The starting design is a nanobody set against a mycobacterial Ryr (ryanodine receptor) domain-containing protein.

Target: MWSGPVEPIAQAIHERWRSAQIAAGKPAPSWQELDESRRESSRDQARDIPAKLRAVGCDIAPLDRTRANDFAFADEEVERLASAEHARWVRERTADGWTPGDKDAARKTTPYLVPFEELPAEIADYDRDAVREIPRLLASVGLRVVRGRTPTLAP

Starting nanobody: QVQLQESGGGLVQPGGSLRLSCAASGFTYEVHEDSWVRQAPGEGREWVSYITDYGDDIYYADSVKGRFTIARDNVKNTLYLLMDSLKSDDTAVYYCARSPPLMYRVVNPSVEIVWGQGTQVTVSS

Modelled complex:
């Protein structure tokens, strides 16, 4: 299904953040100004999108500009995907040597190495928002979310 | 509403050091991203340093890398910028800014950025 555009999706993840900062009057680093570890983090997010979609019976297809692109996840799907995104982040942090503790980047400790259901509601809402934005993110690179497999012979 | 106030600016000779502080009050977000931005006379704003949500990643503009250090004290709700080996090109008004966390996500369309008032740093021979 997907062996394609990890780099464009990863850049789109960063550029959506950067564009919001700039629109609010705050300069922000370009893709090229990021450290390689930060760019790789965005690539990991991009690589995980197809697995997330398959987990809820969805897939990726080319954007069809002759049809409305109004896909939205059901609330139950948002919960599942947000939990999966947090789990991905926990694995990434753990593999990078992070351990539980007060926020401290120099010591690599964070209080959020906990199951999704134990996160403060504000933190969990950020994961939910990230999931809800997947359709718009994909649209920005010419892709869309579809449910199930797309028949090759159907209109 | 969150309010940010910078302090610690001043006049310093080339090669000198300064420590800027940014005190936050009216704190409302569980997590946030903090940054330093500077503006030299007649120039646009230039980002200097970020500390991302969770305190996970710290990064610097190439022009200050190795000389400046960002730090955050979540107990005092204060952001710092430790500036060493200052150059005349570092002369600017320095602002702190706080935004909602976007670390592992797409953009939240309701992003609201809080700015401090600015503190002047002057490096002159």
């Amino acid at each position: 299904m997907w062996s394609g555009p990890v780099e464009p999706i990863a850049q789109a993840i960063h550029e959506r953040w950067r564009s919001a900062q700039i629109a609010a009057g705050k300069p922000a680093p370009s893709w090229q100004e990021l450290d390689e570890s930060r760019r790789e983090s965005s690539r990991d997010q991009a690589r995980d999108i197809p697995a997330k979609l398959r987990a809820v019976g969805c897939d990726i297809a080319p954007l069809d500009r002759t049809r409305a692109n109004d896909f939205a996840f059901a609330d139950e799907e948002v919960e599942r995907l947000a939990s999966a995104e947090h789990a991905r982040w926990v694995r990434e942090r753990t593999a990078d040597g992070w351990t539980p503790g007060d926020k401290d980047a120099a010591r690599k400790t964070t209080p959020y190495l906990v199951p999704f259901e134990e996160l403060p509601a504000e933190i969990a809402d950020y994961d939910r928002d990230a999931v809800r934005e997947i359709p718009r993110l994909l649209a920005s690179v010419g892709l869309r979310v579809v449910r199930g497999r797309t028949p090759t012979l159907a209109p | 509403q969150v309010q940010l106030q910078e302090s610690g600016g001043g006049l310093v000779q080339p090669g000198g050091s300064l420590r800027l502080s940014c005190a936050a009050s009216g704190f409302t977000y569980e997590v946030h991203e903090d940054s330093w931005v500077r503006q030299a006379p007649g120039e646009g704003r230039e980002w200097v340093s970020y500390i991302t949500d969770y305190g996970d990643d710290i990064y610097y503009a190439d022009s200050v890398k190795g000389r400046f250090t960002i730090a955050r004290d979540n107990v005092k709700n204060t952001l710092y910028l430790l500036m060493d080996s200052l150059k005349s090109d570092d002369t600017a008004v320095y602002y702190c800014a706080r935004s909602p966390p976007l670390m592992y996500r797409v953009v939240n369309p309701s992003v609201e950025i809080v700015w401090g008032q600015g503190t002047q740093v002057t490096v002159s021979s």

All structures here are computed, so read every effect on binding as a prediction, not a measurement. Numbering runs sequentially along each chain, without an antibody scheme.

The binder's CDR1 lies against target Y112, P120, E122 and I123. CDR2 meets target W17, P29 and W89 and forms a salt bridge to R93. CDR3 spans target helices around W17 and Y126, while the framework covers the target's loop at K26 and P27.

## Trial 1: positions 54 and 103

Predicted affinity following Y54→W in CDR2 and M103→W in CDR3 falls far below that of the start. Binder Y54 rests against target W89 and Y112, while binder M103 only grazes target R38 and Q45. The variant cannot be placed reliably, so contacts cannot show which larger side chain matters. Neither swap is kept.

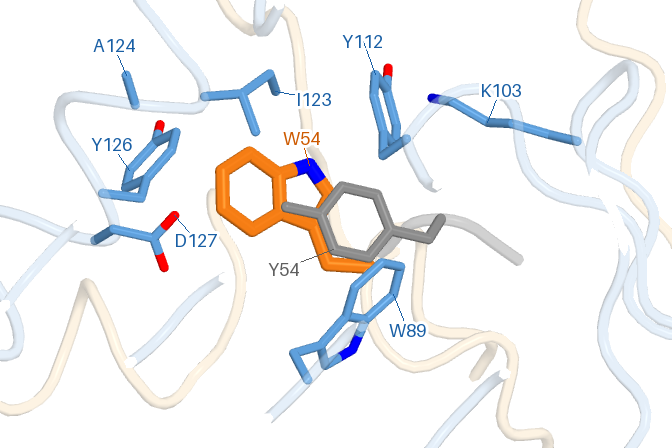
Y54→W, laid onto the earlier pose near target W89 and Y112, with the old side chain gray, the new one orange and target residues blue. Throughout, dashed lines are the polar contacts of just the one model drawn; the discussion ignores those that don't recur across predictions.

## Trial 2: position 31

In the V31→R variant, the modelled interaction weakens. This CDR1 valine sits against target Y112 and I123. A long, charged arginine may suit that nonpolar patch poorly, though there is no dependable pose to check. The starting design stays.

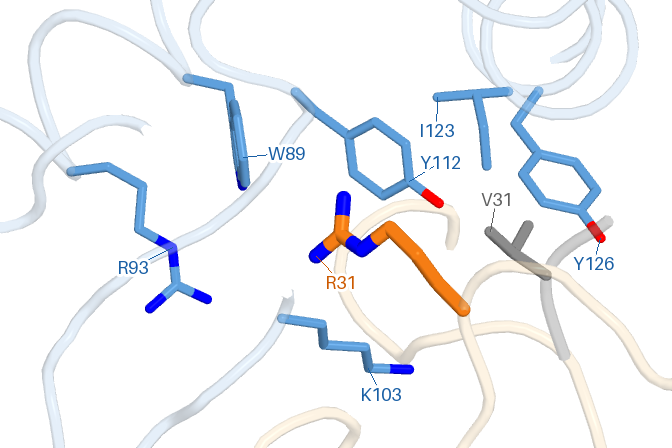
V31→R beside target Y112 and I123.

## Trial 3: position 105

In silico, R105→G in CDR3 should raise affinity. The arginine leans on target A130; the glycine just brushes target I13, R16 and W17. The binder shifts, its E33 and Y50 gaining hydrogen bonds to target Q21 and the P27 backbone, and its Y104 taking over at target A130. Glycine's small size and flexibility probably let other residues settle in. This becomes the best design so far.

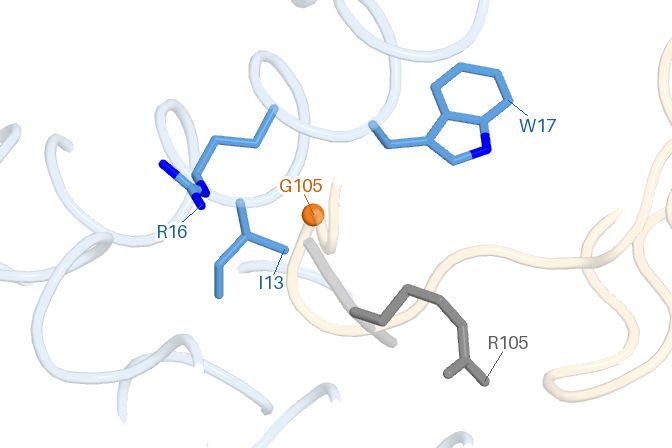
R105→G near target I13, R16 and W17, with the old binder laid onto the new pose.

## Trial 4: positions 54 and 57

Predicted affinity following Y54→F and D57→F in CDR2 stays about level with the best design so far. Without its hydroxyl, position 54 loses hydrogen bonds to target H86 and D127 but still meets W89. Position 57 trades a salt bridge with target R38 for ring contact along S37, R38 and S41. Gains and losses may cancel, and neither swap is kept.

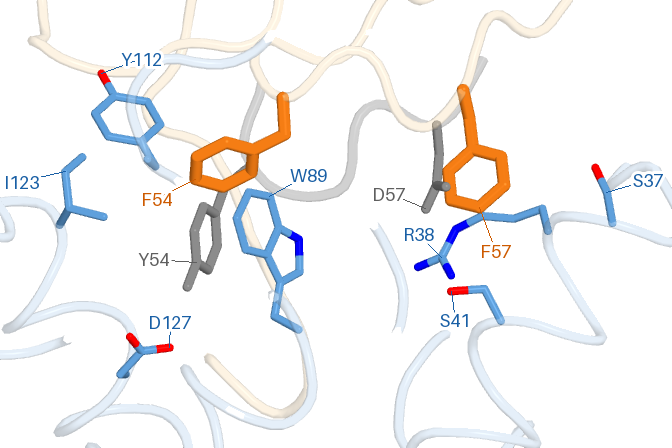
Y54→F and D57→F with target R38, W89 and D127.

## Trial 5: positions 100 and 102

With P100→K and L102→P in CDR3, the computed interaction strengthens. Where the old proline skims target Y126, lysine forms a salt bridge with target E122. Position 102 extends its contact from target A20 to W17 and Q21 as well. The pose shifts, pairing binder E33 with target K26, while binder V31 and S35 lose contacts. Charge pairing and a reshaped loop may both contribute. Both swaps carry forward.

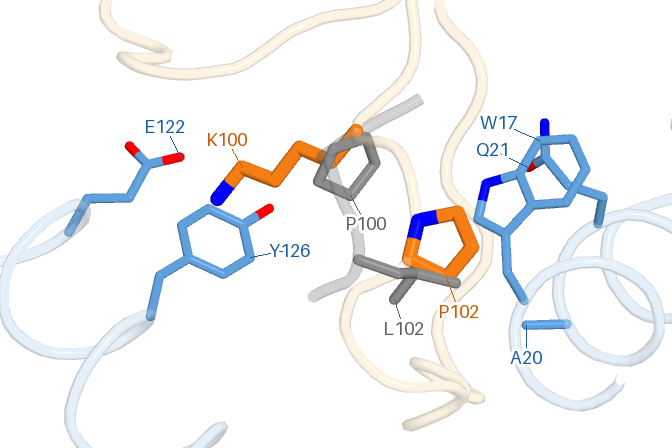
P100→K and L102→P among target W17, A20, Q21 and E122.

## Trial 6: positions 50 and 101

Together, Y50→N in CDR2 and P101→E in CDR3 are expected to lower affinity. The tyrosine lies on target K26 and P27 and hydrogen-bonds to the latter's backbone; the shorter asparagine scarcely reaches target W17. Position 101 keeps its backbone bond to target Y126, but the binder moves and its E30 loses bonds to target Y112. Losing the tyrosine is a plausible cause, though not isolated. Both swaps are dropped.

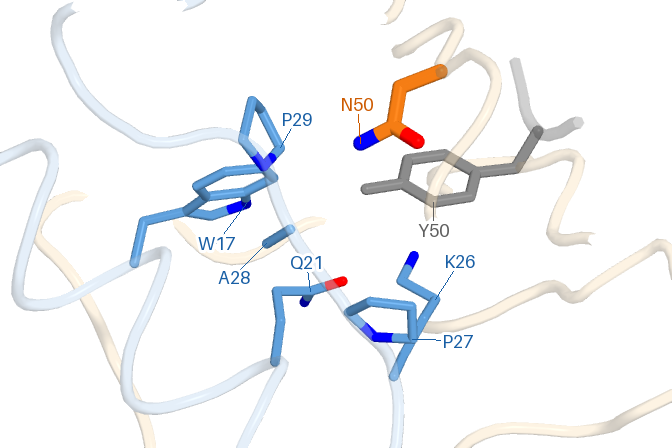
Y50→N near target W17, K26 and P27.

## Trial 7: position 99

Predicted affinity following S99→Y in CDR3 decreases. Serine hydrogen-bonds to target K26, whereas tyrosine merely rests against it. Binder W47 also loses touch with that lysine, and binder P102 with target W17. The ring seems to crowd a spot suited to a small polar group, so serine stays.

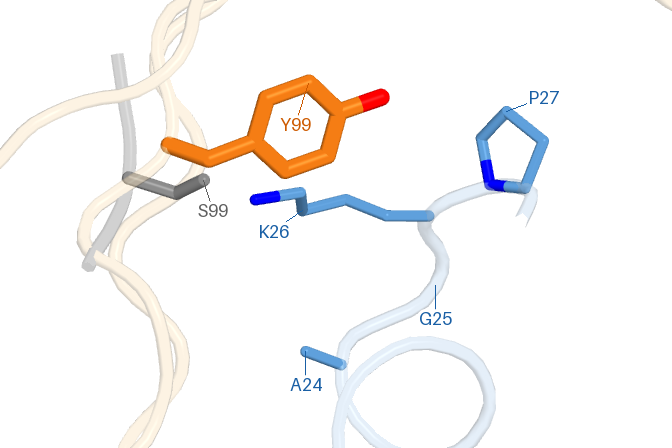
S99→Y beside target G25, K26 and P27.

## Trial 8: positions 30 and 33

With E30→N and E33→Y in CDR1, the modelled interaction is far weaker. Binder E30 hydrogen-bonds to target K103, Y112 and E122, largely through its backbone. Binder E33 hydrogen-bonds to target Q21 and pairs with K26. Removing both carboxylates may undo this network, but no trustworthy pose emerges to separate their effects. Both glutamates stay.

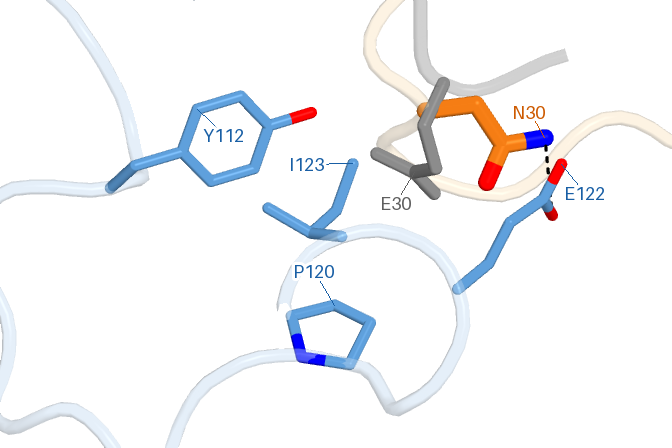
E30→N with target Y112, P120, E122 and I123.

## Trial 9: positions 54 and 108

In silico, Y54→F in CDR2 with N108→S in CDR3 should leave affinity about unchanged. Binder Y54 now sits against target W98 and K103 and hydrogen-bonds to T110 and A105; phenylalanine only brushes target W98. Position 108 makes no lasting contact either way. The hydroxyl appears dispensable, or perhaps binder V31 compensates by regaining target I123. Neither swap is adopted.

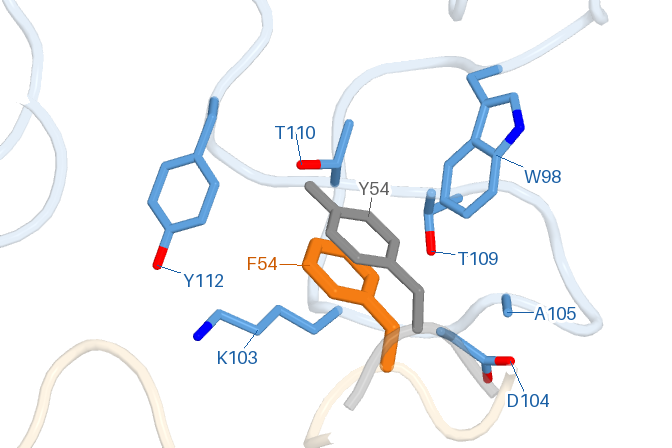
Y54→F near target W98, K103 and T110.

## Trial 10: position 33

Predicted affinity following E33→L in CDR1 drops sharply. Leucine can supply neither glutamate's hydrogen bond to target Q21 nor its salt bridge to target K26, and the variant finds no convincing pose. As a lone swap, it suggests that these polar contacts help anchor the binder. Glutamate stays.

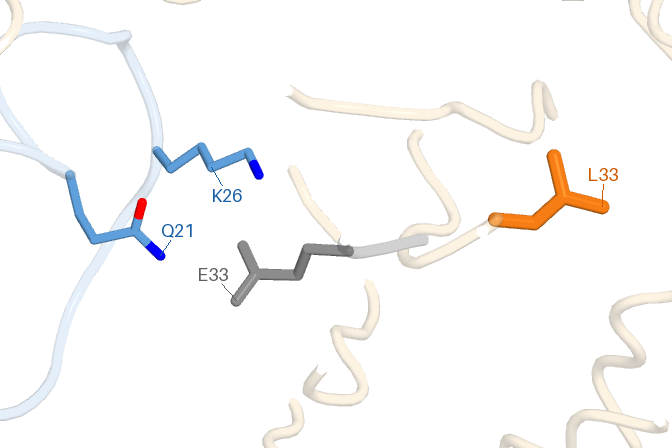
E33→L, laid onto the earlier pose beside target Q21 and K26.

## Trial 11: positions 31 and 103

With V31→Q in CDR1 and M103→W in CDR3, the computed interaction weakens greatly. Both positions keep touching target Y126. Glutamine adds target I123, and tryptophan exchanges target D129 for W89 and A130. Framework contacts grow too, but binder E33 loses both polar partners and binder E30 its backbone bond to target Y112. Extra packing apparently cannot repay those losses. Both swaps are discarded.

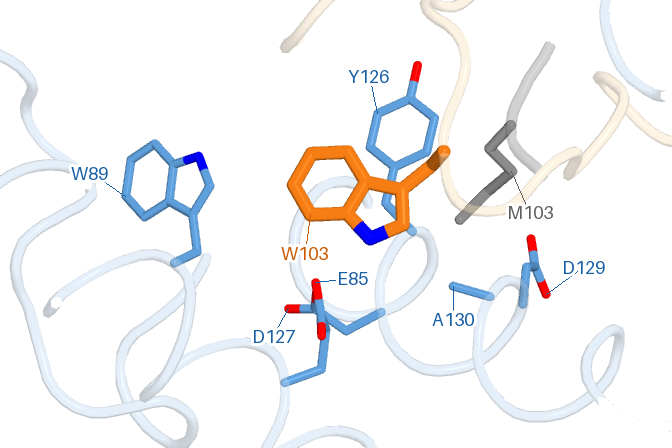
M103→W among target W89, Y126, D129 and A130.

## Trial 12: positions 53 and 105

In the models, D53→S in CDR2 with G105→E in CDR3 should lower affinity steeply. Serine replaces a salt bridge to target K103 with hydrogen bonds. Where glycine just grazes target R16, glutamate gains a backbone bond to target R136 but brings its negative charge near target D129. The pose shifts and binder E30 loses contacts. Repulsion and the lost charge pair could both matter, and neither swap is kept.

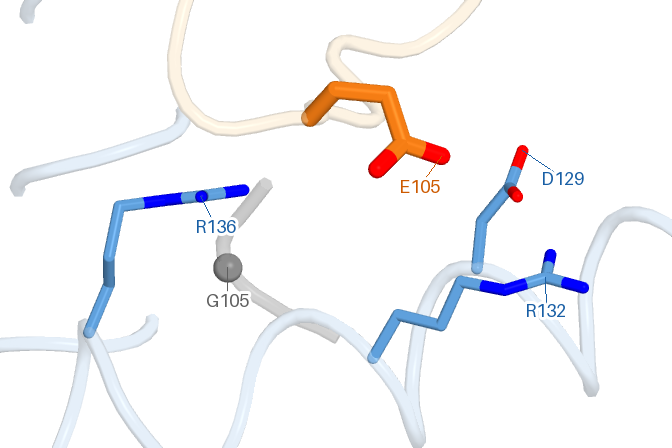
G105→E near target D129, R132 and R136, with the old binder laid onto the new pose.

## Trial 13: positions 55 and 57

Predicted affinity following G55→D and D57→F in CDR2 increases. Position 55, previously without a steady partner, takes over the salt bridge to target R38 from position 57, whose new ring lies against target W17, P29 and R38. As the pose adjusts, binder D56 pairs with target R93 and binder Y54 leaves target W98. D57→F brought no net gain alongside Y54→F, so the ring may pay off when a neighbour preserves the charge pair, although the backgrounds also differ. Both swaps carry forward.

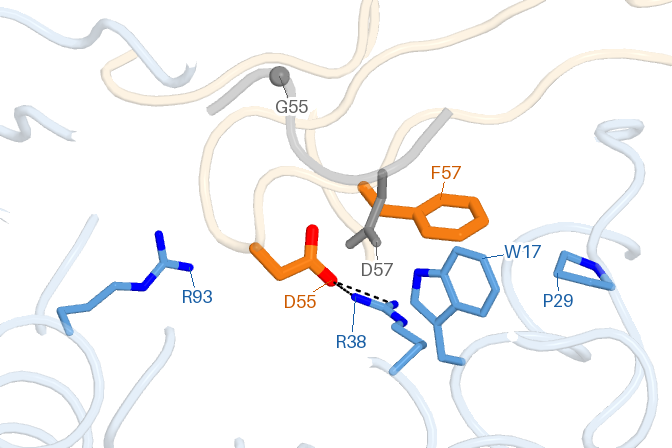
G55→D and D57→F with target W17, P29, R38 and R93.

## Trial 14: positions 33 and 101

With E33→L in CDR1 and P101→A in CDR3, the modelled interaction weakens. Leucine loses target Q21 and K26. Alanine gives up proline's packing and backbone bond with target Y126, only skimming it and target A20 and A24. In the shifted pose binder D34 picks up target K26, which may soften the loss. Neither swap is retained.

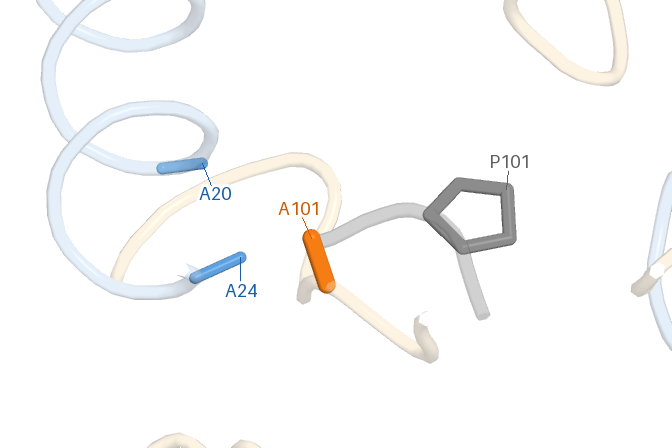
P101→A near target A20 and A24, with the old binder laid onto the new pose.

## Trial 15: positions 50 and 104

In silico, Y50→F in CDR2 with Y104→P in CDR3 should lower affinity. Phenylalanine still touches target P27 but cannot hydrogen-bond to its backbone or to target Q21. Binder Y104 nestles among target R16, W17, A20 and E133, with backbone bonds to D129 and R136. Proline, lacking both the aromatic ring and a backbone NH, only brushes target D129 and E133. Either loss could explain the result, and both tyrosines stay.

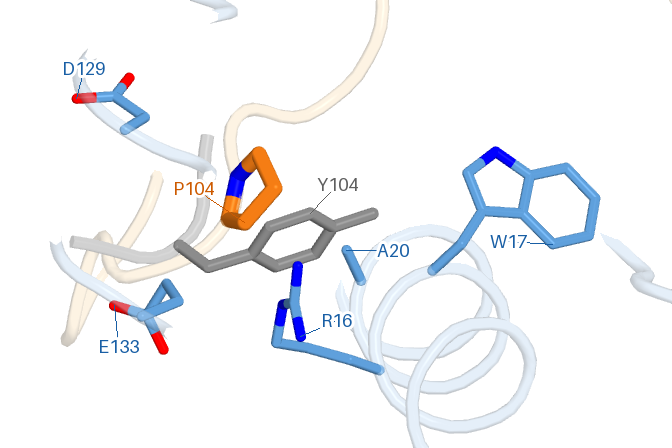
Y104→P among target R16, W17, D129 and E133.

## What this target wants

The best design overall combines G55→D, D57→F, P100→K, L102→P and R105→G. It is predicted to bind far better than the start, with a confidently modelled interface.

Final nanobody: QVQLQESGGGLVQPGGSLRLSCAASGFTYEVHEDSWVRQAPGEGREWVSYITDYDDFIYYADSVKGRFTIARDNVKNTLYLLMDSLKSDDTAVYYCARSKPPMYGVVNPSVEIVWGQGTQVTVSS

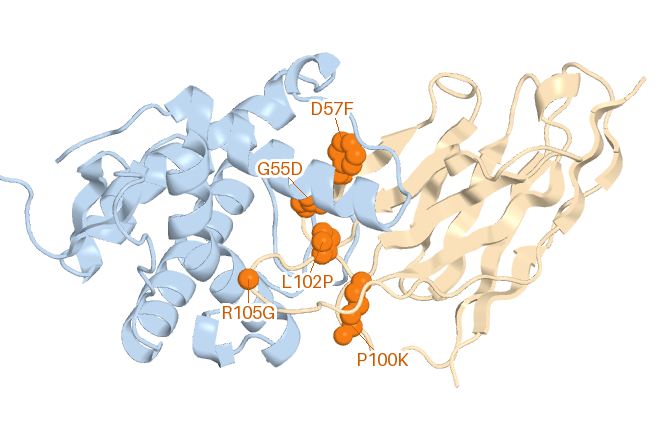
The final complex, with the target pale blue, the binder pale orange and side chains that differ from the start as orange spheres.

The predictions favor acidic binder residues facing the target's basic ones. The clearest case is binder E33 against target K26 and Q21. Binder D53, D55 and D56 likewise pair with target K103, R38 and R93, respectively, while binder E30 hydrogen-bonds to target Y112.

They also favor rings at particular binder sites: tyrosine at 50 for hydrogen bonding, phenylalanine at 57 and tyrosine at 104 against target W17, and prolines at 101 and 102 against target Y126 and A20. Small residues suit 99 and 105, and 54 appears to accept tyrosine or phenylalanine. Binder K100's salt bridge does not persist in the final model, so its role is uncertain.

The models argue against leucine at 33, arginine at 31 and tyrosine at 99. Paired swaps suggest, less firmly, avoiding tryptophan at 103, an acid at 105 beside target D129, and added packing that costs the CDR1 glutamates their polar contacts.